The target is an HTH cro/C1-type domain-containing protein from Acetobacter.

Target sequence: MTPDDIKTARQKAGLTQQESADMMRVHLRTWQKWEYGKREMSLGLLEMFLILSREPNVSNDHAADLERETE

Starting antibody Fv, numbered sequentially along each chain: VH: EVQLQQSGPELVKPGASVKISCKASGYTFTDYTMNWVKQSHGKNLEWIGLIDPEDGDTRYNQKFKGKATLTVDKSSRTAYMELLSLTSEDSAVYYCARLDGSRESLDVWGAGTTVTVSS VL: DIQMTQTTSSLSASLGDRVTISCRASQDIWKNLHWYQQKPDGTVNLLIFYSSRLYSGVPSRFSGSGSGTDYSLTISNLEQEDIATYFCQQQRTISPTFGGGTKLEIK

A model of the two together, with the target as the first chain:
């Protein structure tokens, strides 16, 4: 998976970088390093992210489910 | 308070280079990428690129590769942009802006640096 | 590159009015859209991020909406301080792009 694929998956899920990091229980900088290509994200972690974000099977309705408040 | 202080206006001749600065204060410099934006004719905004102050890595808009060079000095919390081989098309206001990763948006902007290229 | 279009380059309105500024993307940007305000002195402020989320400290008379390719910024109860140029910006791609701006003036 390329860094651009990771960014695309997140953005299709309607999540900010912080929301994605929180979902995966990693620090924001860890998520950013994955998106920026500074650290490889394993296929297993990406599959976990897609399951947790409910992409692509729930993307039709995810605006109501995935619209998250930020602090 | 979070601030980005940009260097003053530049009047330069065609073919010259210019280096403008953006000094950050009020936040942890290495936690946010520094971005640069060009505004032409007081209207059109174009993203130039970013630099990650943690390790100096850069990303450029393809249009500005070879025109702009981004660097940082961590000890002075200052980001720099050098513009090379200036032409009248480079006359613009140049902004630095930090990216808030939690919102993935440019939440704090400098006041802009006017670069005027004239013979 | 994703093209961002703000077809209205300027508009005039009266104090207290409700105004809507439109922004269209050349392809679906999945709500990855921000709104910025540029004051006449050049000061740039983030207003809305992620299509509809209000940035901290921004008055609630500002709101954003939209999905897919069509987005809008609404200012209700227009105030003098709202004289500015408003820019949309997509963040779907690594190289973000901006709309051409909409200049708001008070009659």
């Amino acid at each position: 998976m390329t860094p651009d694929d990771i960014k695309t998956a997140r953005q299709k899920a309607g999540l900010t970088q912080q929301e994605s990091a929180d979902m995966m229980r990693v620090h924001l900088r860890t998520w950013q390093k994955w998106e920026y290509g500074k650290r490889e994200m394993s296929l297993g972690l990406l599959e976990m992210f897609l399951i947790l974000s409910r992409e692509p099977n729930v993307s039709n309705d995810h605006a109501a489910d995935l619209e998250r408040e930020t602090e | 308070e979070v601030q980005l202080q940009q260097s003053g206006p530049e009047l330069v001749k065609p073919g010259a280079s210019v280096k403008i600065s953006c000094k950050a204060s009020g936040y942890t410099f290495t936690d946010y990428t520094m971005n640069w934006v060009k505004q032409s004719h007081g209207k059109n905004l174009e993203w130039i690129g970013l630099i990650d102050p943690e390790d100096g890595d850069t990303r450029y808009n393809q249009k500005f590769k070879g025109k702009a060079t981004l660097t940082v000095d961590k000890s002075s919390r200052t980001a720099y942009m050098e513009l090379l081989s200036l032409t009248s098309e480079d006359s613009a206001v140049y902004y630095c802006a930090r990216l808030d990763g939690s919102r993935e948006s440019l939440d704090v902007w400098g006041a802009g640096t006017t670069v005027t290229v004239s013979s | 590159d994703i093209q961002m279009t703000q077809t209205t380059s300027s508009l005039s309105a009266s104090l207290g009015d409700r105004v809507t500024i439109s922004c269209r993307a050349s392809q679906d940007i999945w709500k990855n859209l921000h709104w910025y305000q540029q004051k006449p002195d050049g000061t740039v402020n983030l207003l809305i991020f992620y299509s509809s989320r209000l940035y901290s400290g921004v008055p609630s008379r500002f709101s954003g909406s939209g999905s897919g390719t069509d987005y809008s910024l609404t200012i209700s109860n227009l105030e003098q301080e709202d004289i500015a140029t408003y820019f949309c910006q997509q963040q779907r791609t690594i190289s973000p792009t901006f709309g051409g701006g909409t200049k708001l003036e008070i009659k």

All structures and binding changes here are computed predictions, not laboratory measurements.

## Step 1: light 30

Would light W30->Y be a predicted gain or loss for binding to the target?

Result: Neither. This swaps one CDR-L1 aromatic for a smaller one with a hydroxyl. Neither version settles into a reliable position on the target, so there are no contacts to compare. The starting design stays.

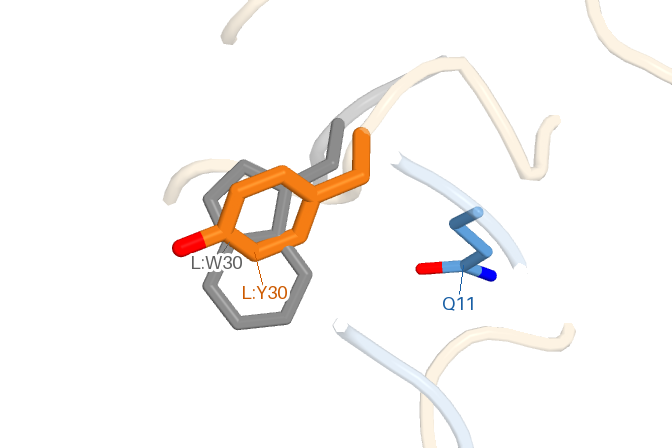
Light W30->Y near target Q11, with the old binder overlaid on the new pose, the old side chain gray, the new one orange and the target blue. Throughout, dashed lines are the polar contacts of just the one model drawn; some don't hold up in repeat predictions, and the text doesn't count them.

## Step 2: heavy 33

Would dropping heavy T33->N from the panel mean missing a better predicted binder?

Result: No, it is expected to bind about the same. With an amide replacing this CDR-H1 threonine, the antibody's placement remains uncertain. The mutation is set aside.

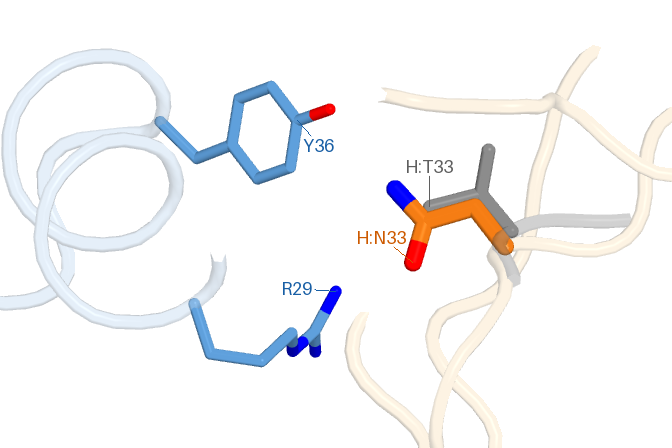
Heavy T33->N with target R29 and Y36.

## Step 3: heavy 102 to 104 and light 30

Answer with up, down or flat: how do heavy S102->A, R103->T and E104->D, together with light W30->Y, affect predicted binding?

Result: Up. A credible complex now emerges. In CDR-H3, heavy D104 forms a salt bridge with target R10 and rests against target T16. Heavy A102 grazes target T16 and Q18, and heavy T103 grazes target T16. Light Y30 lies against target K12.

Shorter CDR-H3 side chains may let the loop approach, and removing an arginine may help near the positive target R10. Light W30->Y was not enough alone, but the gain cannot be assigned to any single mutation. All four are carried forward.

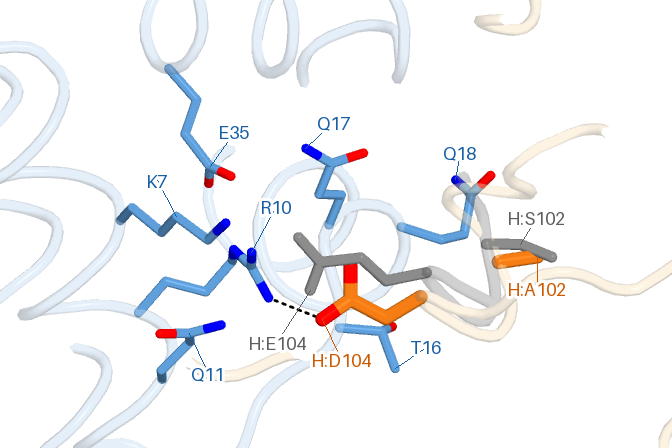
Heavy E104->D and S102->A with target residues including R10, T16, Q17 and Q18.

## Step 4: heavy 30

Up, down or flat: predicted binding after heavy T30->P?

Result: Flat. Threonine and proline both just brush target R29. This edge of CDR-H1 seems to tolerate a stiffer backbone without profiting from it, so the threonine stays.

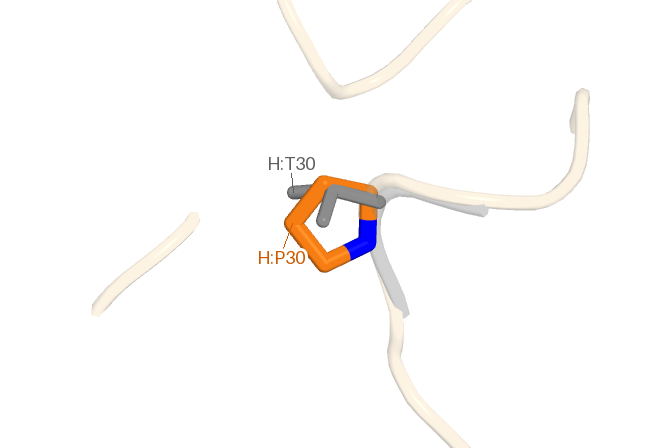
Heavy T30->P, with the old binder overlaid on the new pose and no target residue near enough to show.

## Step 5: heavy 31

Is the heavy D31->I variant predicted to bind more tightly than the best design so far?

Result: No, modelled binding is essentially unchanged. The CDR-H1 aspartate only skims target R29 and Q32, and isoleucine keeps just the faint touch on Q32. The charge was probably too peripheral to matter. The mutation is not kept.

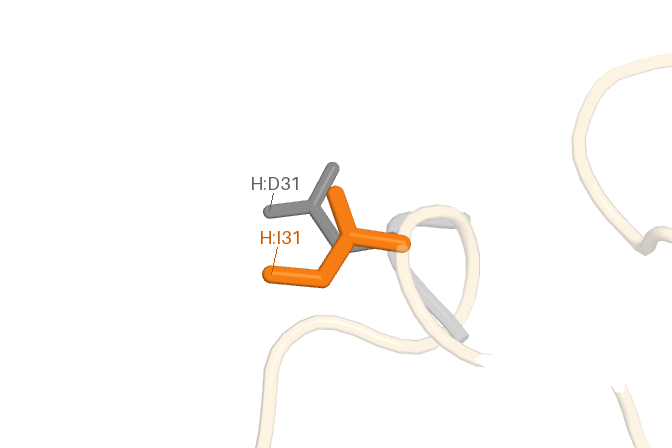
Heavy D31->I, with no target residue within drawing range.

## Step 6: heavy 99

Would heavy L99->Y be a gain or a loss for predicted binding?

Result: A large gain. The CDR-H3 leucine hardly reaches target Y36, whereas tyrosine sits against target Q17. Hydrogen bonds also appear elsewhere, from heavy D104 to the target Q17 backbone and from the light R92 backbone to target Q11.

A flat aromatic ring is a good surface for a glutamine to lie on, and the new bonds suggest that it seats both chains better. Heavy Y99 is carried forward.

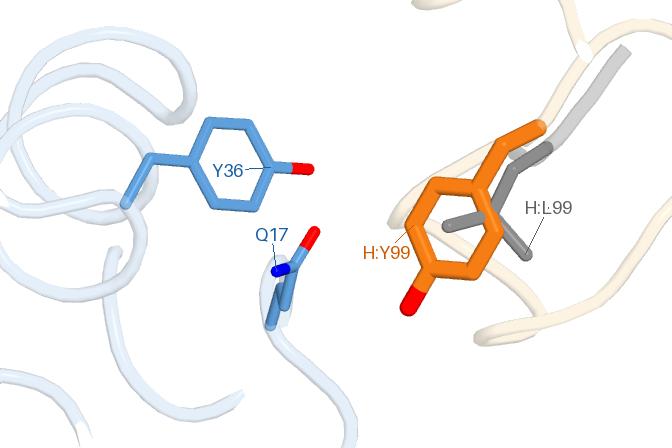
Heavy L99->Y with target Q17 and Y36.

## Step 7: heavy 106

If heavy L106->F were left off the panel, would a better predicted binder be missed?

Result: No, computed binding is about the same. Neither side chain at this CDR-H3 position makes lasting contact with the target, so the added ring has nothing there to engage. Leucine stays.

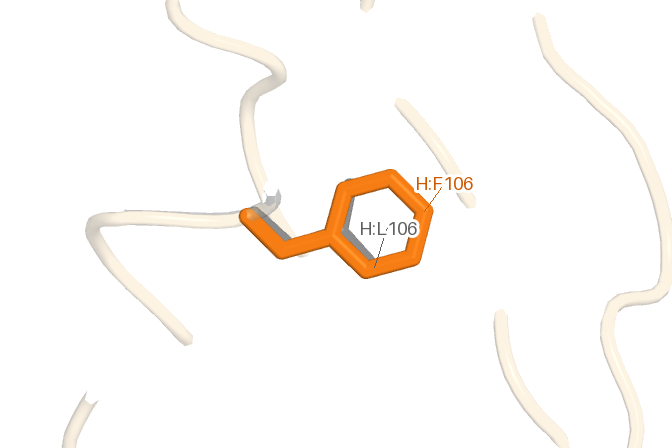
Heavy L106->F, with no target residue close enough to appear.

## Step 8: light 32

Choose up, down or flat: how does light N32->V affect predicted binding?

Result: Up. Both residues at this CDR-L1 position lie against target Q11, but with valine present, light Y50 gains a hydrogen bond to the target L15 backbone. A compact nonpolar side chain may fit the glutamine's methylene groups better and let CDR-L2 settle closer. Light V32 joins the best design so far.

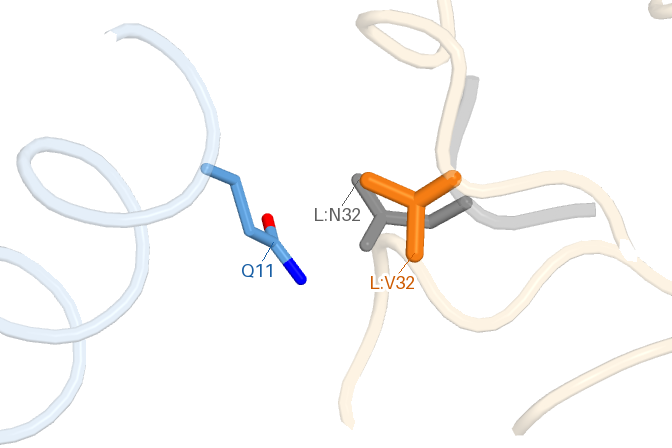
Light N32->V with target Q11.

## Step 9: heavy 52, 57, 104 and light 93

Up, down or flat: predicted binding after heavy D52->R, D57->E and D104->L plus light T93->W?

Result: Down sharply, and the variant has no trustworthy placement. Beforehand, heavy D52 in CDR-H2 forms salt bridges with target R29 and K38, while heavy D57 leans on target K38. Heavy D104 engages target R10, T16 and the Q17 backbone, and light T93 grazes target K7.

Arginine would face like charges, and leucine cannot replace an aspartate's polar bonds. Both are plausible causes, though neither is isolated. All four mutations are discarded.

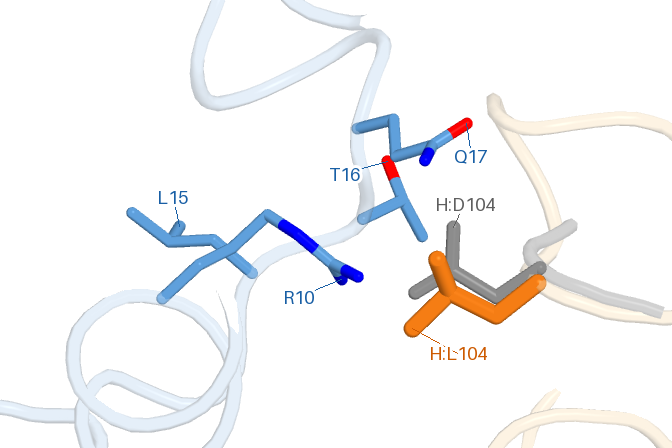
Heavy D104->L with target R10, L15, T16 and Q17, the variant overlaid on the earlier design's pose.

## Step 10: heavy 54

Is heavy E54->L expected to bind the target more tightly than the best design so far?

Result: No, predicted binding is weaker. The CDR-H2 glutamate forms salt bridges with target R29 and K33, while leucine merely rests against R29. The light R92 backbone also loses its hydrogen bond to target Q11. Nonpolar contact appears to be a poor substitute for charge pairing on this basic patch, so glutamate stays.

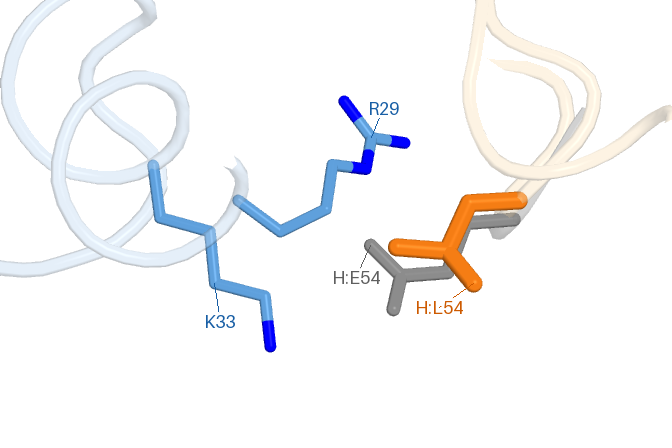
Heavy E54->L with target R29 and K33.

## Step 11: heavy 59, 99 and light 49, 53

Would heavy R59->Y and Y99->W, combined with light F49->Y and R53->L, be a predicted gain or loss?

Result: A large loss. In CDR-L2, light R53 hydrogen-bonds to the target G14 backbone and forms a salt bridge with target E19, but leucine holds no contact. In CDR-H2, heavy R59 hydrogen-bonds to the target Y36 backbone, whereas tyrosine only brushes that residue. Framework position light 49 loses its slight touch on target T16. Heavy W99 still lies against target Q17 and adds a hydrogen bond to it.

The neighbors shift too. Heavy D52 trades target K38 for K33, and heavy E54 loses its salt bridges. New contacts from the heavy T30 backbone to target R29 and from heavy L50 to target Y36 do not compensate. Losing the arginines is a likely cause, but the blame cannot be divided. Nothing is kept.

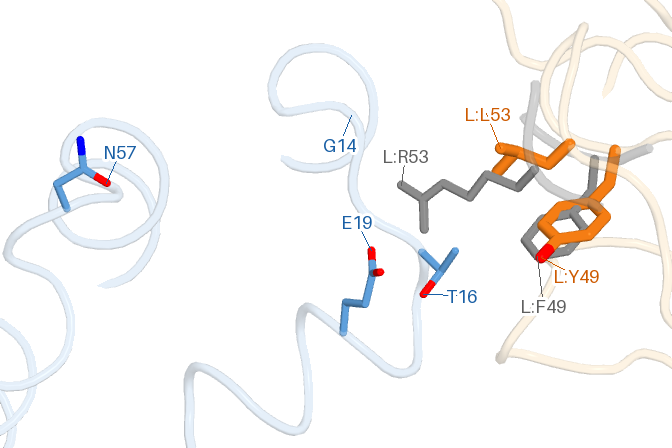
Light R53->L and F49->Y with target G14, T16, E19 and N57.

## Step 12: light 91

Would passing over light Q91->T mean missing a better predicted binder?

Result: No, it should bind about the same by this prediction. This CDR-L3 position hydrogen-bonds to target Q11 through its backbone, which threonine does equally well. That probably explains the tolerance. Glutamine stays.

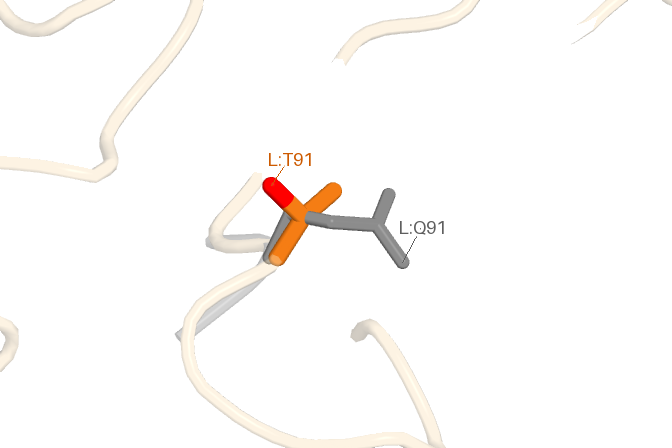
Light Q91->T, with no target residue near enough to draw.

## Step 13: heavy 31, 54, 57 and light 32

Answer with up, down or flat: how do heavy D31->G, E54->R and D57->E plus light V32->I affect predicted binding?

Result: Far down, with no dependable complex. Heavy E54->R puts a positive charge where glutamate paired with target R29 and K33, making it the leading suspect given step 10. However, the other mutations also alter contacts: heavy 57 with target K38, light 32 with target Q11, and heavy 31, faintly, with target R29 and Q32. The whole set is rejected.

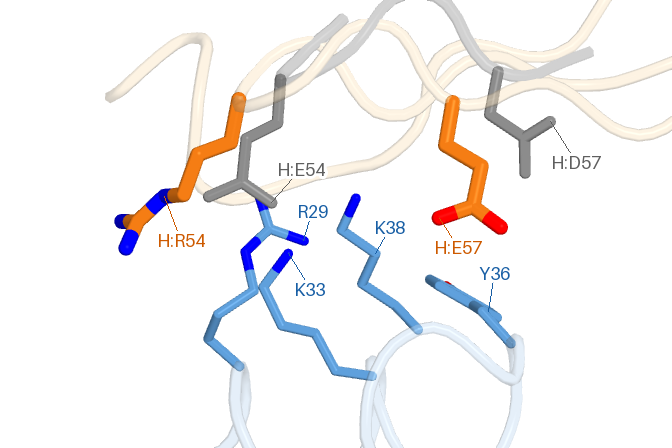
Heavy E54->R and D57->E with target R29, K33, Y36 and K38.

## Step 14: heavy 33

Up, down or flat: predicted binding after heavy T33->D?

Result: Flat. Threonine lightly touches target Y36, while aspartate forms a salt bridge with target R29. Light Y30 also gains contact with target Q11. These additions do not account for the unchanged outcome, though target R29 already pairs with heavy D52 and E54 and may have little use for another acid. Threonine stays.

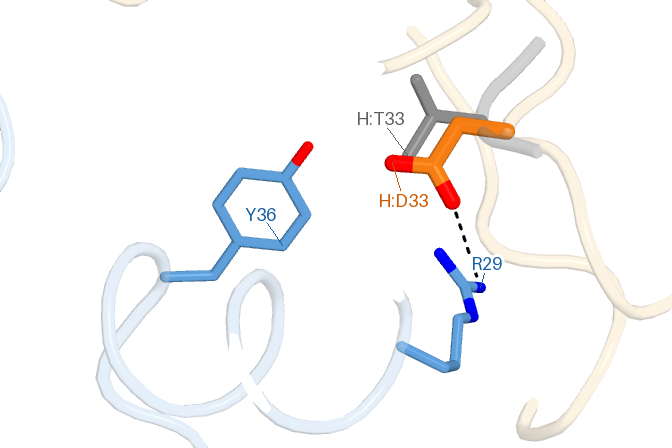
Heavy T33->D with target R29 and Y36.

## Step 15: heavy 101, 102, 104 and light 32

Is a variant with heavy G101->Q, A102->E and D104->S plus light V32->Y predicted to bind more tightly than the best design so far?

Result: No, modelled binding is much weaker, and the placement becomes uncertain. Heavy G101 had made backbone-to-backbone hydrogen bonds with target Q17 and Q18, with heavy A102 skimming target T16 and Q18. Larger side chains could obstruct that close approach. Serine at heavy 104 cannot form the salt bridge with target R10, and tyrosine at light 32 may crowd target Q11. Any of these could contribute, and none is kept.

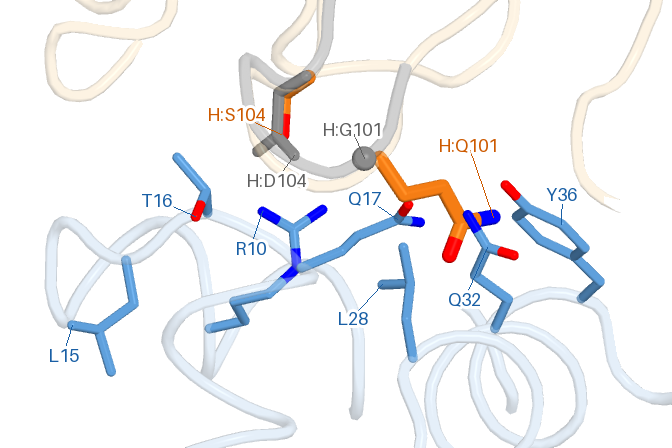
Heavy G101->Q and D104->S with target residues including R10, T16 and Q17, the variant overlaid on the earlier design's pose.

## Step 16: heavy 99, 101 and light 53, 93

Would heavy Y99->R and G101->E, with light R53->Y and T93->V, be a gain or a loss for predicted binding?

Result: A large loss, again without a reliable complex. The set removes the heavy Y99 ring from target Q17, enlarges the glycine that bonds to the target Q17 and Q18 backbone, and takes away the light R53 charge facing target E19. Light T93 had only a marginal touch on target K7, so the other three seem likelier causes. The best design so far is unchanged.

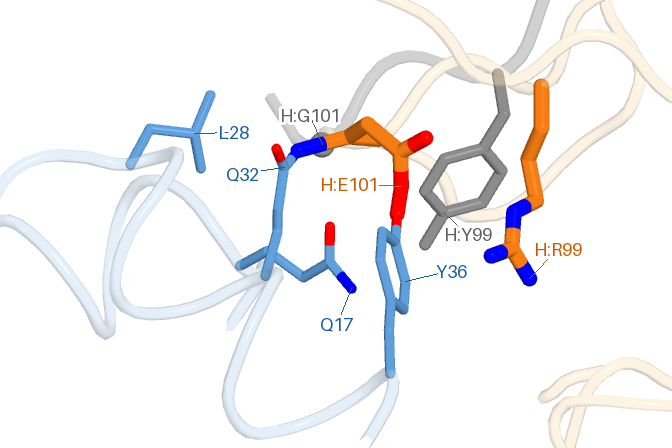
Heavy G101->E and Y99->R with target Q17, L28, Q32 and Y36.

## Step 17: light 93

Would dropping light T93->G from the panel mean missing a better predicted binder?

Result: No, predicted binding is about the same. In place of threonine's faint touch on target K7, the backbones of light G93, Q91 and R92 now hydrogen-bond to that lysine, and light Y30 gains contact with target Q11. Meanwhile, light R92 loses its hydrogen bonds to target T8 and Q11. Glycine seems to let CDR-L3 exchange one arrangement for a comparable one. It is not kept.

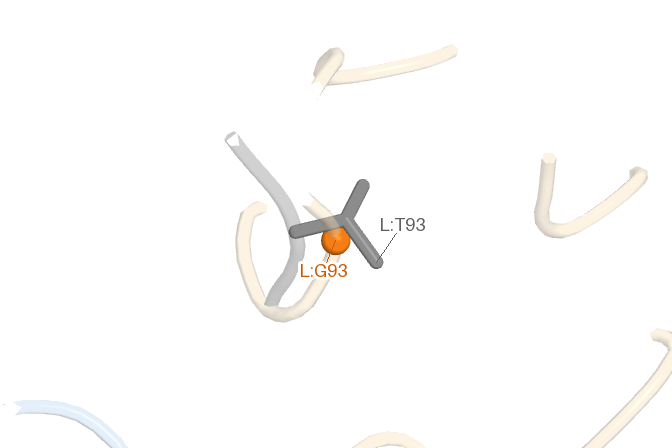
Light T93->G, with no target residue close enough to show.

## What the predictions favor

The best design overall comes from step 8 and carries heavy L99->Y, S102->A, R103->T and E104->D with light W30->Y and N32->V. It is predicted to bind far better than the start, with a confidently modelled interface.

Final sequence: VH: EVQLQQSGPELVKPGASVKISCKASGYTFTDYTMNWVKQSHGKNLEWIGLIDPEDGDTRYNQKFKGKATLTVDKSSRTAYMELLSLTSEDSAVYYCARYDGATDSLDVWGAGTTVTVSS VL: DIQMTQTTSSLSASLGDRVTISCRASQDIYKVLHWYQQKPDGTVNLLIFYSSRLYSGVPSRFSGSGSGTDYSLTISNLEQEDIATYFCQQQRTISPTFGGGTKLEIK

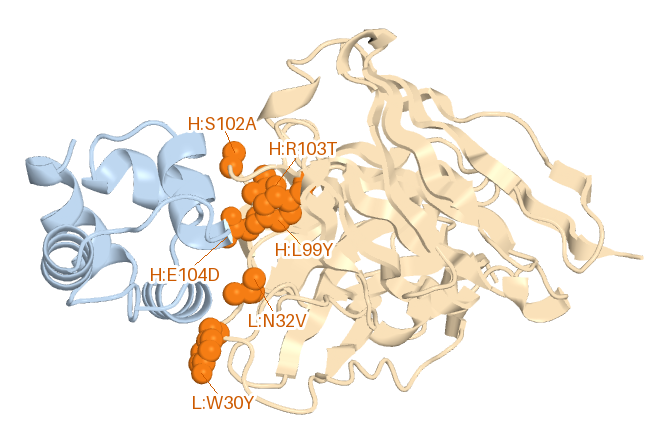
The whole final complex, with the target pale blue, the binder pale orange and the side chains that differ from the start as orange spheres.

Around target R10 and T16 to Q18, the predictions favor a close-fitting CDR-H3: tyrosine at heavy 99, glycine at 101, small residues at 102 and 103, and aspartate at 104. The basic patch of target R29, K33 and K38 suits acids at heavy 52, 54, 55 and 57, with heavy R59 reaching the target Y36 backbone.

The light chain covers target Q11 with a compact valine at 32 and hydrogen bonds from Q91 and R92, and meets target K12 with Y30. Light Y50 lies along the target G14 to T16 loop, while light R53 bonds to that loop and pairs with target E19.

The predictions argue against making heavy 54 nonpolar. On the less specific evidence of combined mutations, they also discourage positive charges in the CDR-H2 acidic cluster, bulk at heavy 101, and loss of heavy D104, heavy R59 or light R53. The single substitutions tried at heavy 30, 31, 33 and 106 and light 91 and 93 bring no clear predicted benefit, even when they add a salt bridge.